Researcher: How does an antibody grip a surface that mixes exposed nonpolar side chains with amides and charges of both signs? That is the problem at this site on a bacterial ArsR family transcriptional regulator.

The target is: MINKRILDINKALSNATRINILKWLKDPEGNFPPHKDLGHFNDGVCGQNIQIKSGLSQPTISHYLSGMHRAGLLISTRHGKWTYFKRNEKVIKEYLNTLHQEL

The starting antibody Fv is: VH: EVQLVQSGAEVKKPGSSVKVSCKASGGTFRNSAFSWVRQAPGQGLEWMGGILPFYDKTNYAQKFQGRVTITADESTSTAYMELSSLRSEDTAVYYCARTDSGGSQIYSWGQGTLVTVSS VL: NFMLTQPHSVSESPGKTVTISCTRSSGSIGDYNVYWYQQRPGSAPTTVIYRDDKLASGVPDRFSGSIDSSSNSASLTISGLKTEDEADYYCQSEDENPIPLVFGGGTKLTVL

Predicted structure:
Amino acid sequence: MINKRILDINKALSNATRINILKWLKDPEGNFPPHKDLGHFNDGVCGQNIQIKSGLSQPTISHYLSGMHRAGLLISTRHGKWTYFKRNEKVIKEYLNTLHQEL
Amino acid sequence: EVQLVQSGAEVKKPGSSVKVSCKASGGTFRNSAFSWVRQAPGQGLEWMGGILPFYDKTNYAQKFQGRVTITADESTSTAYMELSSLRSEDTAVYYCARTDSGGSQIYSWGQGTLVTVSS
Amino acid sequence: NFMLTQPHSVSESPGKTVTISCTRSSGSIGDYNVYWYQQRPGSAPTTVIYRDDKLASGVPDRFSGSIDSSSNSASLTISGLKTEDEADYYCQSEDENPIPLVFGGGTKLTVL
């Protein structure tokens, strides 16, 4: 049974850049320099670094990250004036398992 | 603990080019950005451009677009700024600045390189 | 993008307090970090305040930074003013766009 959560994730992933964001966040140290404020990736990657790597405008990336967070694919953490994003592995695993079972 | 050492002063003729080096020590070179900021006599600080070696991306101030080339060599931990078609107005002290990976917080400044453009 | 406006010069007597303002032309100053640099003649700039209000290593605690959202400005305050504080002071702030460094025009501090 395909539910609303699965459809929301499908919509969020119907874009090459948003898929690439998930792929990049699988290996933060290989894809990004350390955070300007933190020096580690425990809470994910700063949105500014994701924007730089994507080559897209800040409003476009902000919109993408917000949508992916709303769909449950990303966990956001605020430190100071910056927001950091990492993969929600539980949600991603459930999504993949559901697709495997239903499709 | 992070130091930036720039190449020595230069005297140049109008129409020529200058290439200033900035050797970084300490930290991991590619995890920083490097900016070039100049200061004409009696004037303020003027950003010219910068490079993010991790991403191989450069950005230039519009005023210098077409005349400035900024590069980085990770194997020697050195950033470079080349300014072409020099004019007397380009007489200034040229600083390199090492920043965070986003290019906004300056961690260290080079000692400056005086470039004098005269006939 | 935006501009940072500083007074051209300020002066004050030893032992007194001086404040140097830095007004941001667009965007809320509270949403971006502010940095302050001191530059003595013939020397490279050095950081005195980073991330709005934090003292750089070795800077006396008579230096302080603050943000005023109502005037959209930052301030560098130097109390107990000493003749050695005579220098040029620059503010810098962040933008949404990475890499560009935006400096204020600079303020010459004279200690009379």

Modeller: All structures and binding effects here are predictions from scoring computer-built interfaces, not measurements. H: and L: mark the antibody's heavy and light chains, each numbered sequentially, and target residues have no prefix. The reference is the best design so far.

Researcher: The first trial is L:Arg51Phe. The arginine lies against Asp37 and forms a salt bridge with it. What happens?

Modeller: The edit is predicted to impair binding. The variant cannot be placed reliably, but a likely cause is that phenylalanine offers the carboxylate neither charge nor hydrogen bonds.

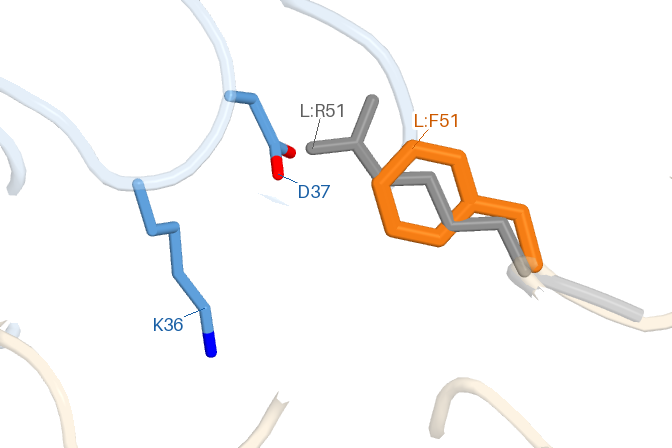
L:Arg51Phe is overlaid on the earlier pose near Lys36 and Asp37, with the old side chain gray, the new one orange and target residues blue. In every panel, a dashed line is a polar contact in that particular model; the text follows the consensus of the predictions, so the two can differ.

Researcher: What about H:Gly102Val/H:Ser104Phe/L:Asn97Asp? The glycine grazes Gln48 and Ile52, the serine hydrogen-bonds to Lys36, and the asparagine has no steady partner.

Modeller: The modelled interface improves greatly, and this becomes the reference. In CDR-H3, H:Val102 nestles against Gln48, Asn49, Ile52 and Trp82, while H:Phe104 meets Trp82. Hydrogen bonds appear from L:Asp97 to Gln51, H:Lys57 to the Ile52 backbone, H:Ser101 to Asn49, and L:Glu94 to Trp82. Burying more nonpolar surface probably helps, though no single edit can take the credit.

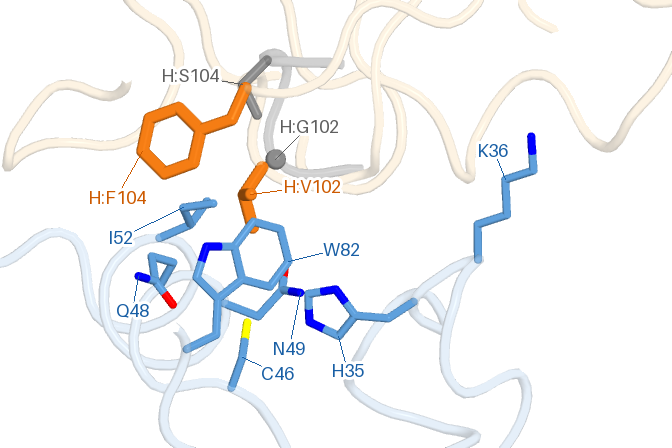
H:Gly102Val/H:Ser104Phe is shown with Lys36, Gln48, Asn49, Ile52 and Trp82.

Researcher: And H:Phe54Leu? This CDR-H2 ring rests on the target's Asn31, Phe32 and Pro33.

Modeller: It is predicted to be strongly deleterious, and no dependable pose emerges. Leucine is also hydrophobic, so the ring's broad, flat shape seems to matter.

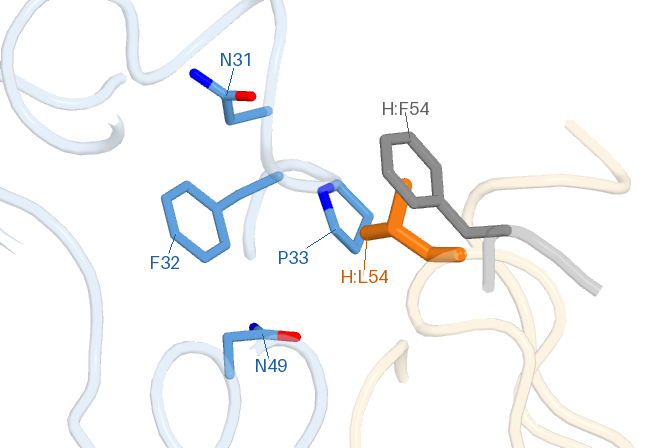
H:Phe54Leu is overlaid on the earlier pose beside the target's Asn31, Phe32 and Pro33.

Researcher: Take H:Tyr55Val/L:Glu94Asn/L:Glu96Thr. The tyrosine contacts Pro33, Ile52 and Lys53 and hydrogen-bonds to Asn49. L:Glu94 hydrogen-bonds to Trp82, and L:Glu96 skims Gln51 and Gln58.

Modeller: That variant is far inferior by the score, and its placement is uncertain. Valine lacks tyrosine's reach and hydroxyl, but removing the two carboxylates may also contribute.

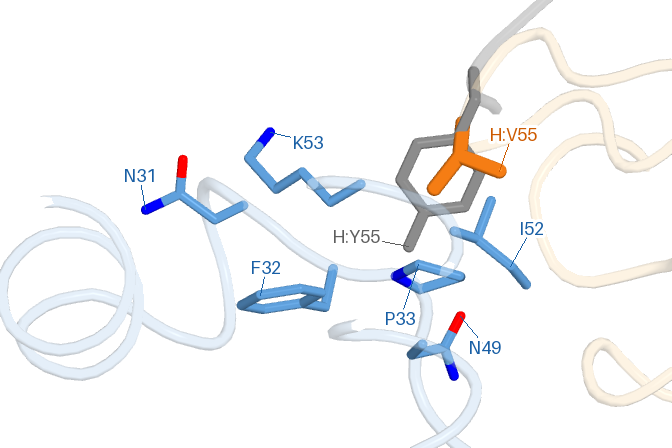
H:Tyr55Val is overlaid on the earlier pose among Pro33, Asn49, Ile52 and Lys53.

Researcher: How does H:Asn31Tyr/H:Val102Gly fare? The asparagine sits on Pro33 and Pro34, and the valine on Gln48, Asn49, Ile52 and Trp82.

Modeller: The modelled interface deteriorates sharply, leaving no trustworthy contacts to read. Glycine presumably vacates the space valine filled, although the bulky tyrosine could be at fault too.

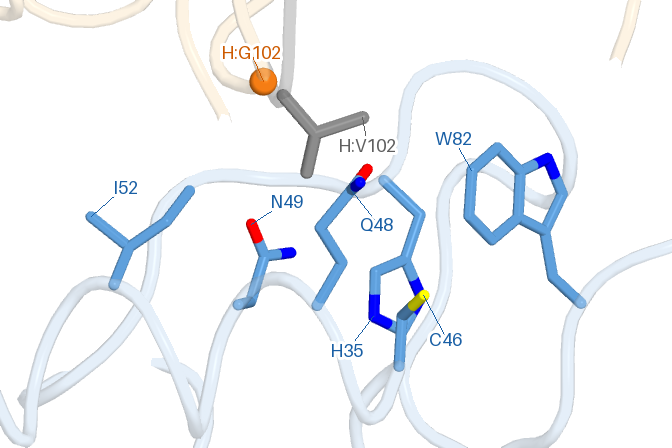
H:Val102Gly is shown with Gln48, Asn49, Ile52 and Trp82.

Researcher: What of H:Asn31Leu alone, at that CDR-H1 position against Pro33 and Pro34?

Modeller: It is predicted to impair binding. Leucine touches the same two prolines, so the contacts do not explain the loss.

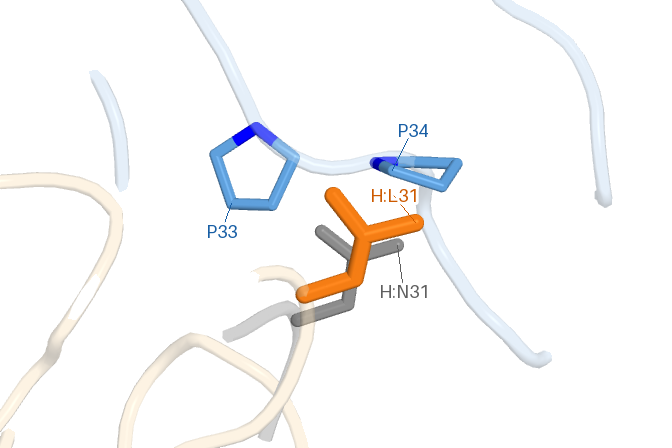
H:Asn31Leu appears beside Pro33 and Pro34.

Researcher: Next is H:Gln105Tyr/L:Asp97Asn. The glutamine brushes Asp37, and the aspartate hydrogen-bonds to Gln51.

Modeller: The pair is predicted to be beneficial and enters the reference. H:Tyr105 still only brushes Asp37, and the restored L:Asn97 keeps the Gln51 bond, which evidently needs no charge. These similar contacts leave the source of the gain unclear.

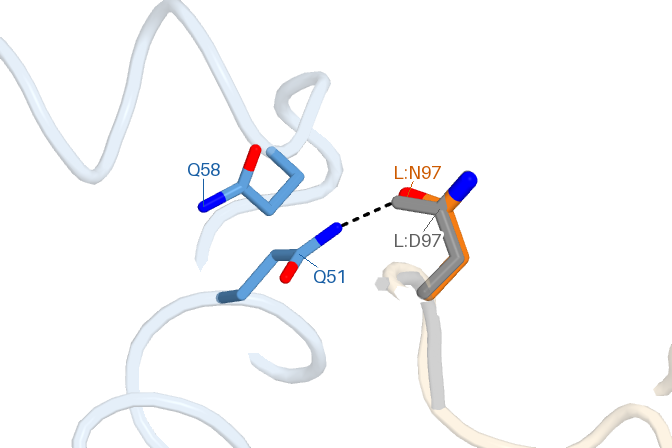
L:Asp97Asn is shown near Gln51 and Gln58.

Researcher: And L:Tyr32Asp, in CDR-L1? The tyrosine hydrogen-bonds to Lys81 through its own backbone.

Modeller: It is predicted to impair binding severely. The backbone bond survives, while H:Val102 loses contact with Asn49. Perhaps the ring supports the arrangement of the loops, a job that an acid near a lysine cannot replace.

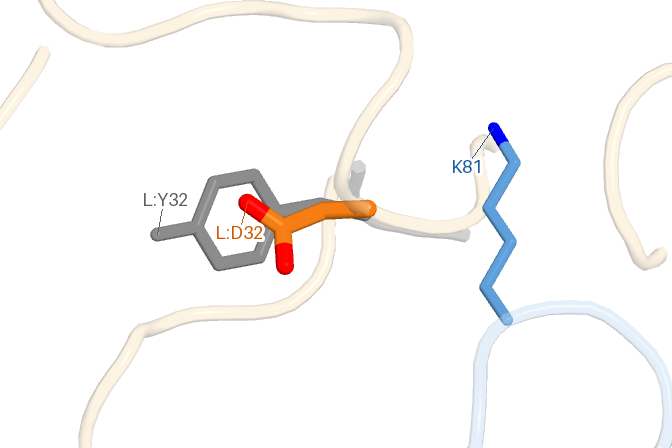
L:Tyr32Asp appears beside Lys81.

Researcher: What about L:Gly30Asp? This glycine's backbone also hydrogen-bonds to Lys81.

Modeller: The modelled interface improves, and the edit is carried forward. L:Asp30 gives up that bond and only grazes Arg78 and Lys81. However, the L:Ile29 backbone now bonds to Lys81, L:Asn33 lies against that lysine, and H:Tyr105 meets Lys36. The benefit may come from a small rearrangement, plus attraction to the basic patch.

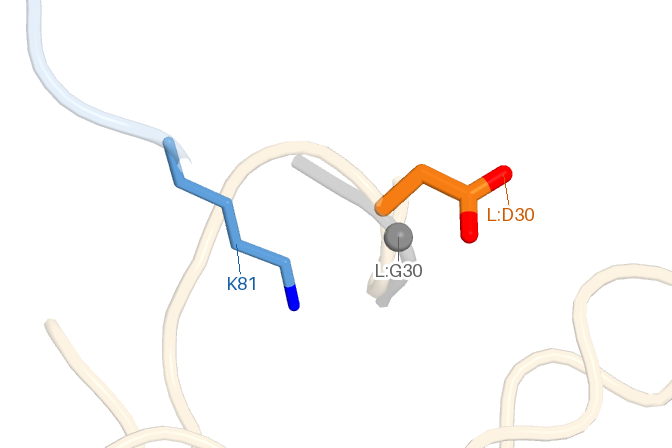
L:Gly30Asp appears beside Lys81.

Researcher: Consider H:Asn31Ile/H:Phe104Ile/L:Asn97Phe. H:Asn31 contacts Pro33 and Pro34, H:Phe104 now only skims Trp82, and L:Asn97 hydrogen-bonds to Gln51.

Modeller: The combination is far inferior by the score. H:Ile31 keeps both prolines, H:Ile104 grazes Gln48 and Trp82, and L:Phe97 trades the hydrogen bond for packing against Gln51 and Ser57. L:Glu96 reaches Pro59, but L:Glu94 loses its packing with Trp82. H:Lys57 touches Ile52 without its hydrogen bond, and the bond from H:Ser101 to Asn49 disappears. The added packing probably fails to repay the lost polar contacts.

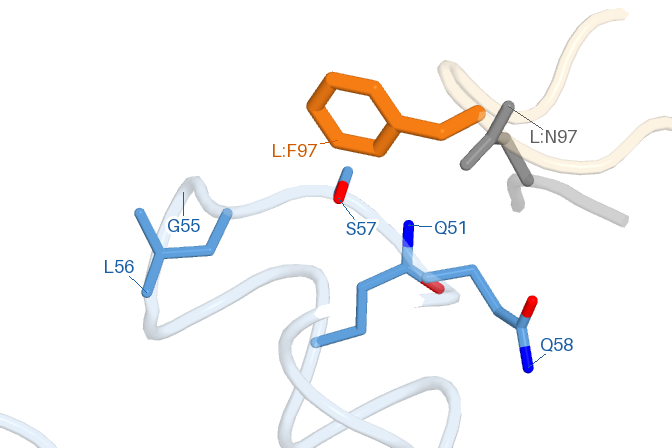
L:Asn97Phe is shown with Gln51, Ser57 and their neighbours.

Researcher: And H:Tyr55Thr alone? That tyrosine spans Pro33, Ile52 and Lys53 and bonds to Asn49.

Modeller: It is predicted to be strongly deleterious, with no reliable binding geometry. Threonine retains a hydroxyl but is probably too short to span those residues, as valine would be.

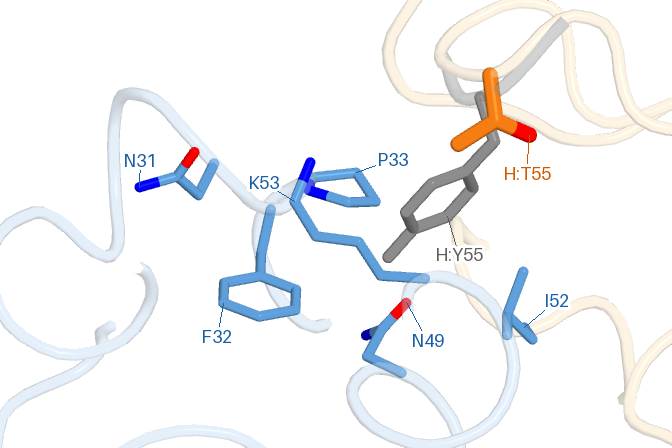
H:Tyr55Thr is overlaid on the earlier pose among Pro33, Asn49, Ile52 and Lys53.

Researcher: What does H:Tyr105Gln/H:Tyr107Glu do? Both rings lie against Lys36.

Modeller: The modelled interface deteriorates. H:Gln105 merely brushes Asp37, while H:Glu107 touches Lys36 without forming a salt bridge. Aromatic rings may suit the lysine's long hydrocarbon stem better, though the two effects cannot be separated.

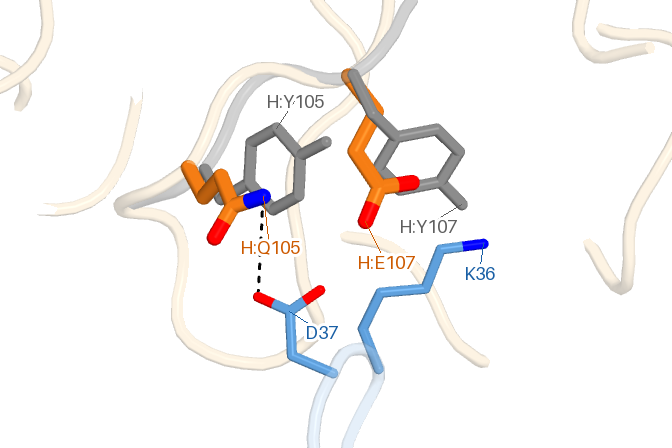
H:Tyr105Gln/H:Tyr107Glu is shown near Lys36 and Asp37.

Researcher: Take H:Phe54Arg/H:Tyr55Ile. The phenylalanine covers the target's Asn31, Phe32 and Pro33, and the tyrosine engages Pro33, Asn49, Ile52 and Lys53.

Modeller: This is predicted to impair binding greatly. The variant has no convincing pose, consistent with the single edits that removed either ring.

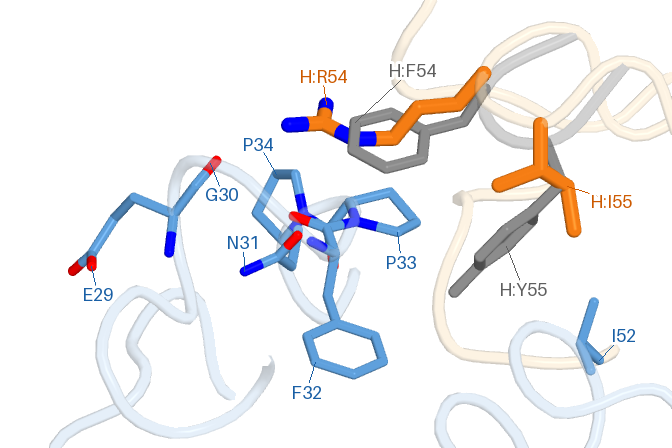
H:Phe54Arg/H:Tyr55Ile is overlaid on the earlier pose near the target's Asn31, Phe32, Pro33 and Ile52.

Researcher: How about L:Asp31Gln/L:Asp52Gln? L:Asp31 lightly touches Arg78 and Lys81, and L:Asp52 forms a salt bridge with Lys81.

Modeller: The pair is far inferior by the score, and its contacts are uncertain. Removing two negative charges beside a basic patch is a plausible cause, since glutamine cannot form a salt bridge.

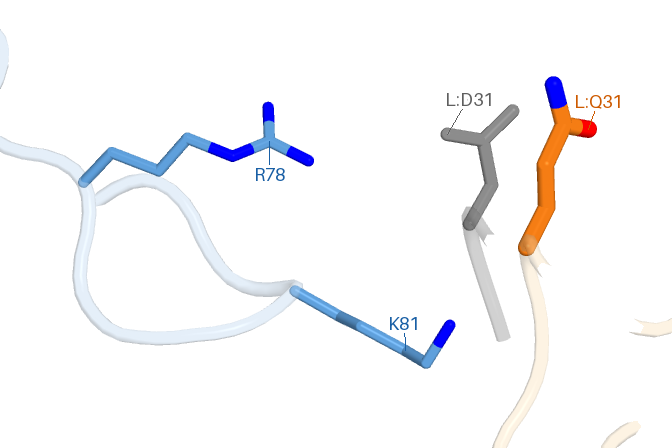
L:Asp31Gln appears beside Arg78 and Lys81.

Researcher: And H:Val102Ile/L:Tyr32Asp/L:Pro98Lys? The valine contacts Gln48, Asn49, Ile52 and Trp82, the tyrosine's backbone bonds to Lys81, and the proline rests on Gln48, Gln51 and Ile52.

Modeller: The modelled interface deteriorates sharply. H:Ile102 loses Asn49, L:Asp32 keeps the backbone bond, and L:Lys98 finds no steady partner. H:Phe104 settles onto Trp82 and the L:Asp30 backbone bonds to Lys81, but L:Asn33 leaves that lysine. Hydrogen bonds from H:Ser101 to Asn49 and L:Glu94 to Trp82 also vanish. Since L:Tyr32Asp is very costly alone, the other edits are hard to judge.

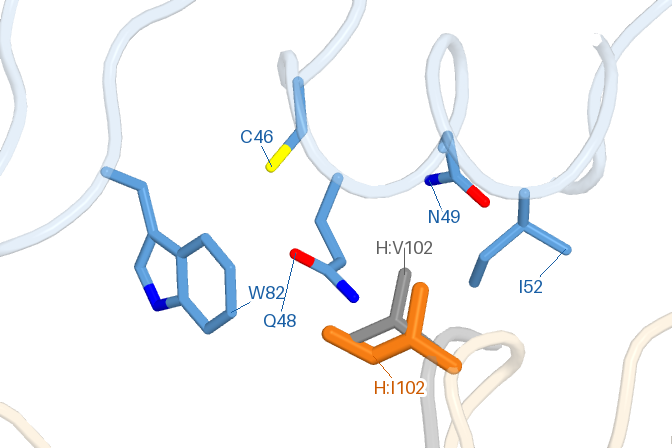
H:Val102Ile is shown with Gln48, Asn49, Ile52 and Trp82.

Researcher: What about L:Asp31Thr, replacing the aspartate that grazes Arg78 and Lys81?

Modeller: It is predicted to be roughly neutral, so the reference stands. Threonine just brushes Lys81. This charge seems dispensable, which points to L:Asp52Gln in the earlier pair without proving it responsible.

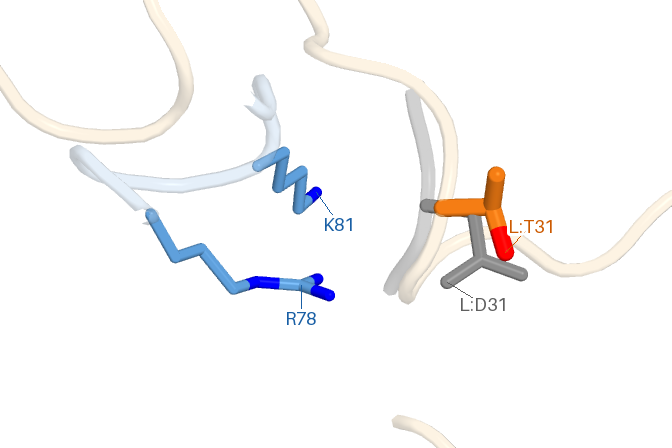
L:Asp31Thr appears beside Arg78 and Lys81.

Researcher: Which design is best overall?

Modeller: It is this one: VH: EVQLVQSGAEVKKPGSSVKVSCKASGGTFRNSAFSWVRQAPGQGLEWMGGILPFYDKTNYAQKFQGRVTITADESTSTAYMELSSLRSEDTAVYYCARTDSVGFYIYSWGQGTLVTVSS VL: NFMLTQPHSVSESPGKTVTISCTRSSGSIDDYNVYWYQQRPGSAPTTVIYRDDKLASGVPDRFSGSIDSSSNSASLTISGLKTEDEADYYCQSEDENPIPLVFGGGTKLTVL

It carries H:Gly102Val/H:Ser104Phe/H:Gln105Tyr/L:Gly30Asp, with L:Asn97 back as it began. It is far superior to the start by the score, and its interface is predicted with confidence.

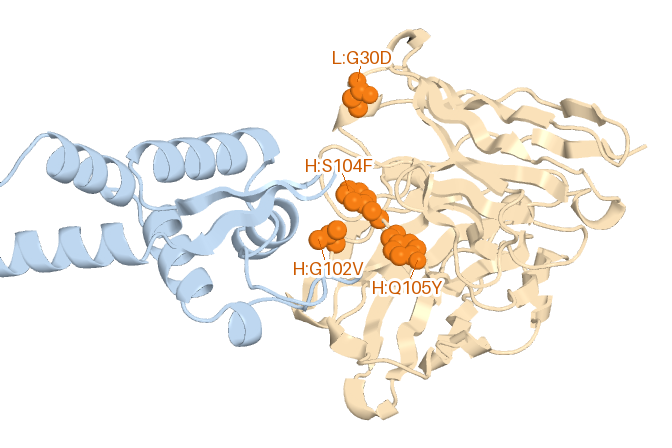
The final complex shows the target in pale blue and the binder in pale orange, with side chains that differ from the start as orange spheres.

Researcher: So what does this target want from a binder?

Modeller: The predictions favor aromatic rings at H:Phe54 and H:Tyr55, covering the surface around Pro33 and Ile52. They also favor a design with compact H:Val102 and L:Pro98 against Gln48 and Ile52, H:Phe104 near Trp82, and H:Tyr105 and H:Tyr107 along Lys36, although that evidence comes from combined edits.

Around this packing, they favor matched charges: L:Arg51 with Asp37, L:Asp52 with Lys81, and L:Asp30 near Arg78 and Lys81. Hydrogen bonds to Asn49, Gln51 and Trp82 appear worth preserving, while L:Asp31 tolerates threonine. They argue against shrinking the CDR-H2 rings, breaking the salt bridges, making H:Asn31 hydrophobic, or swapping L:Tyr32 for aspartate simply because a lysine is close.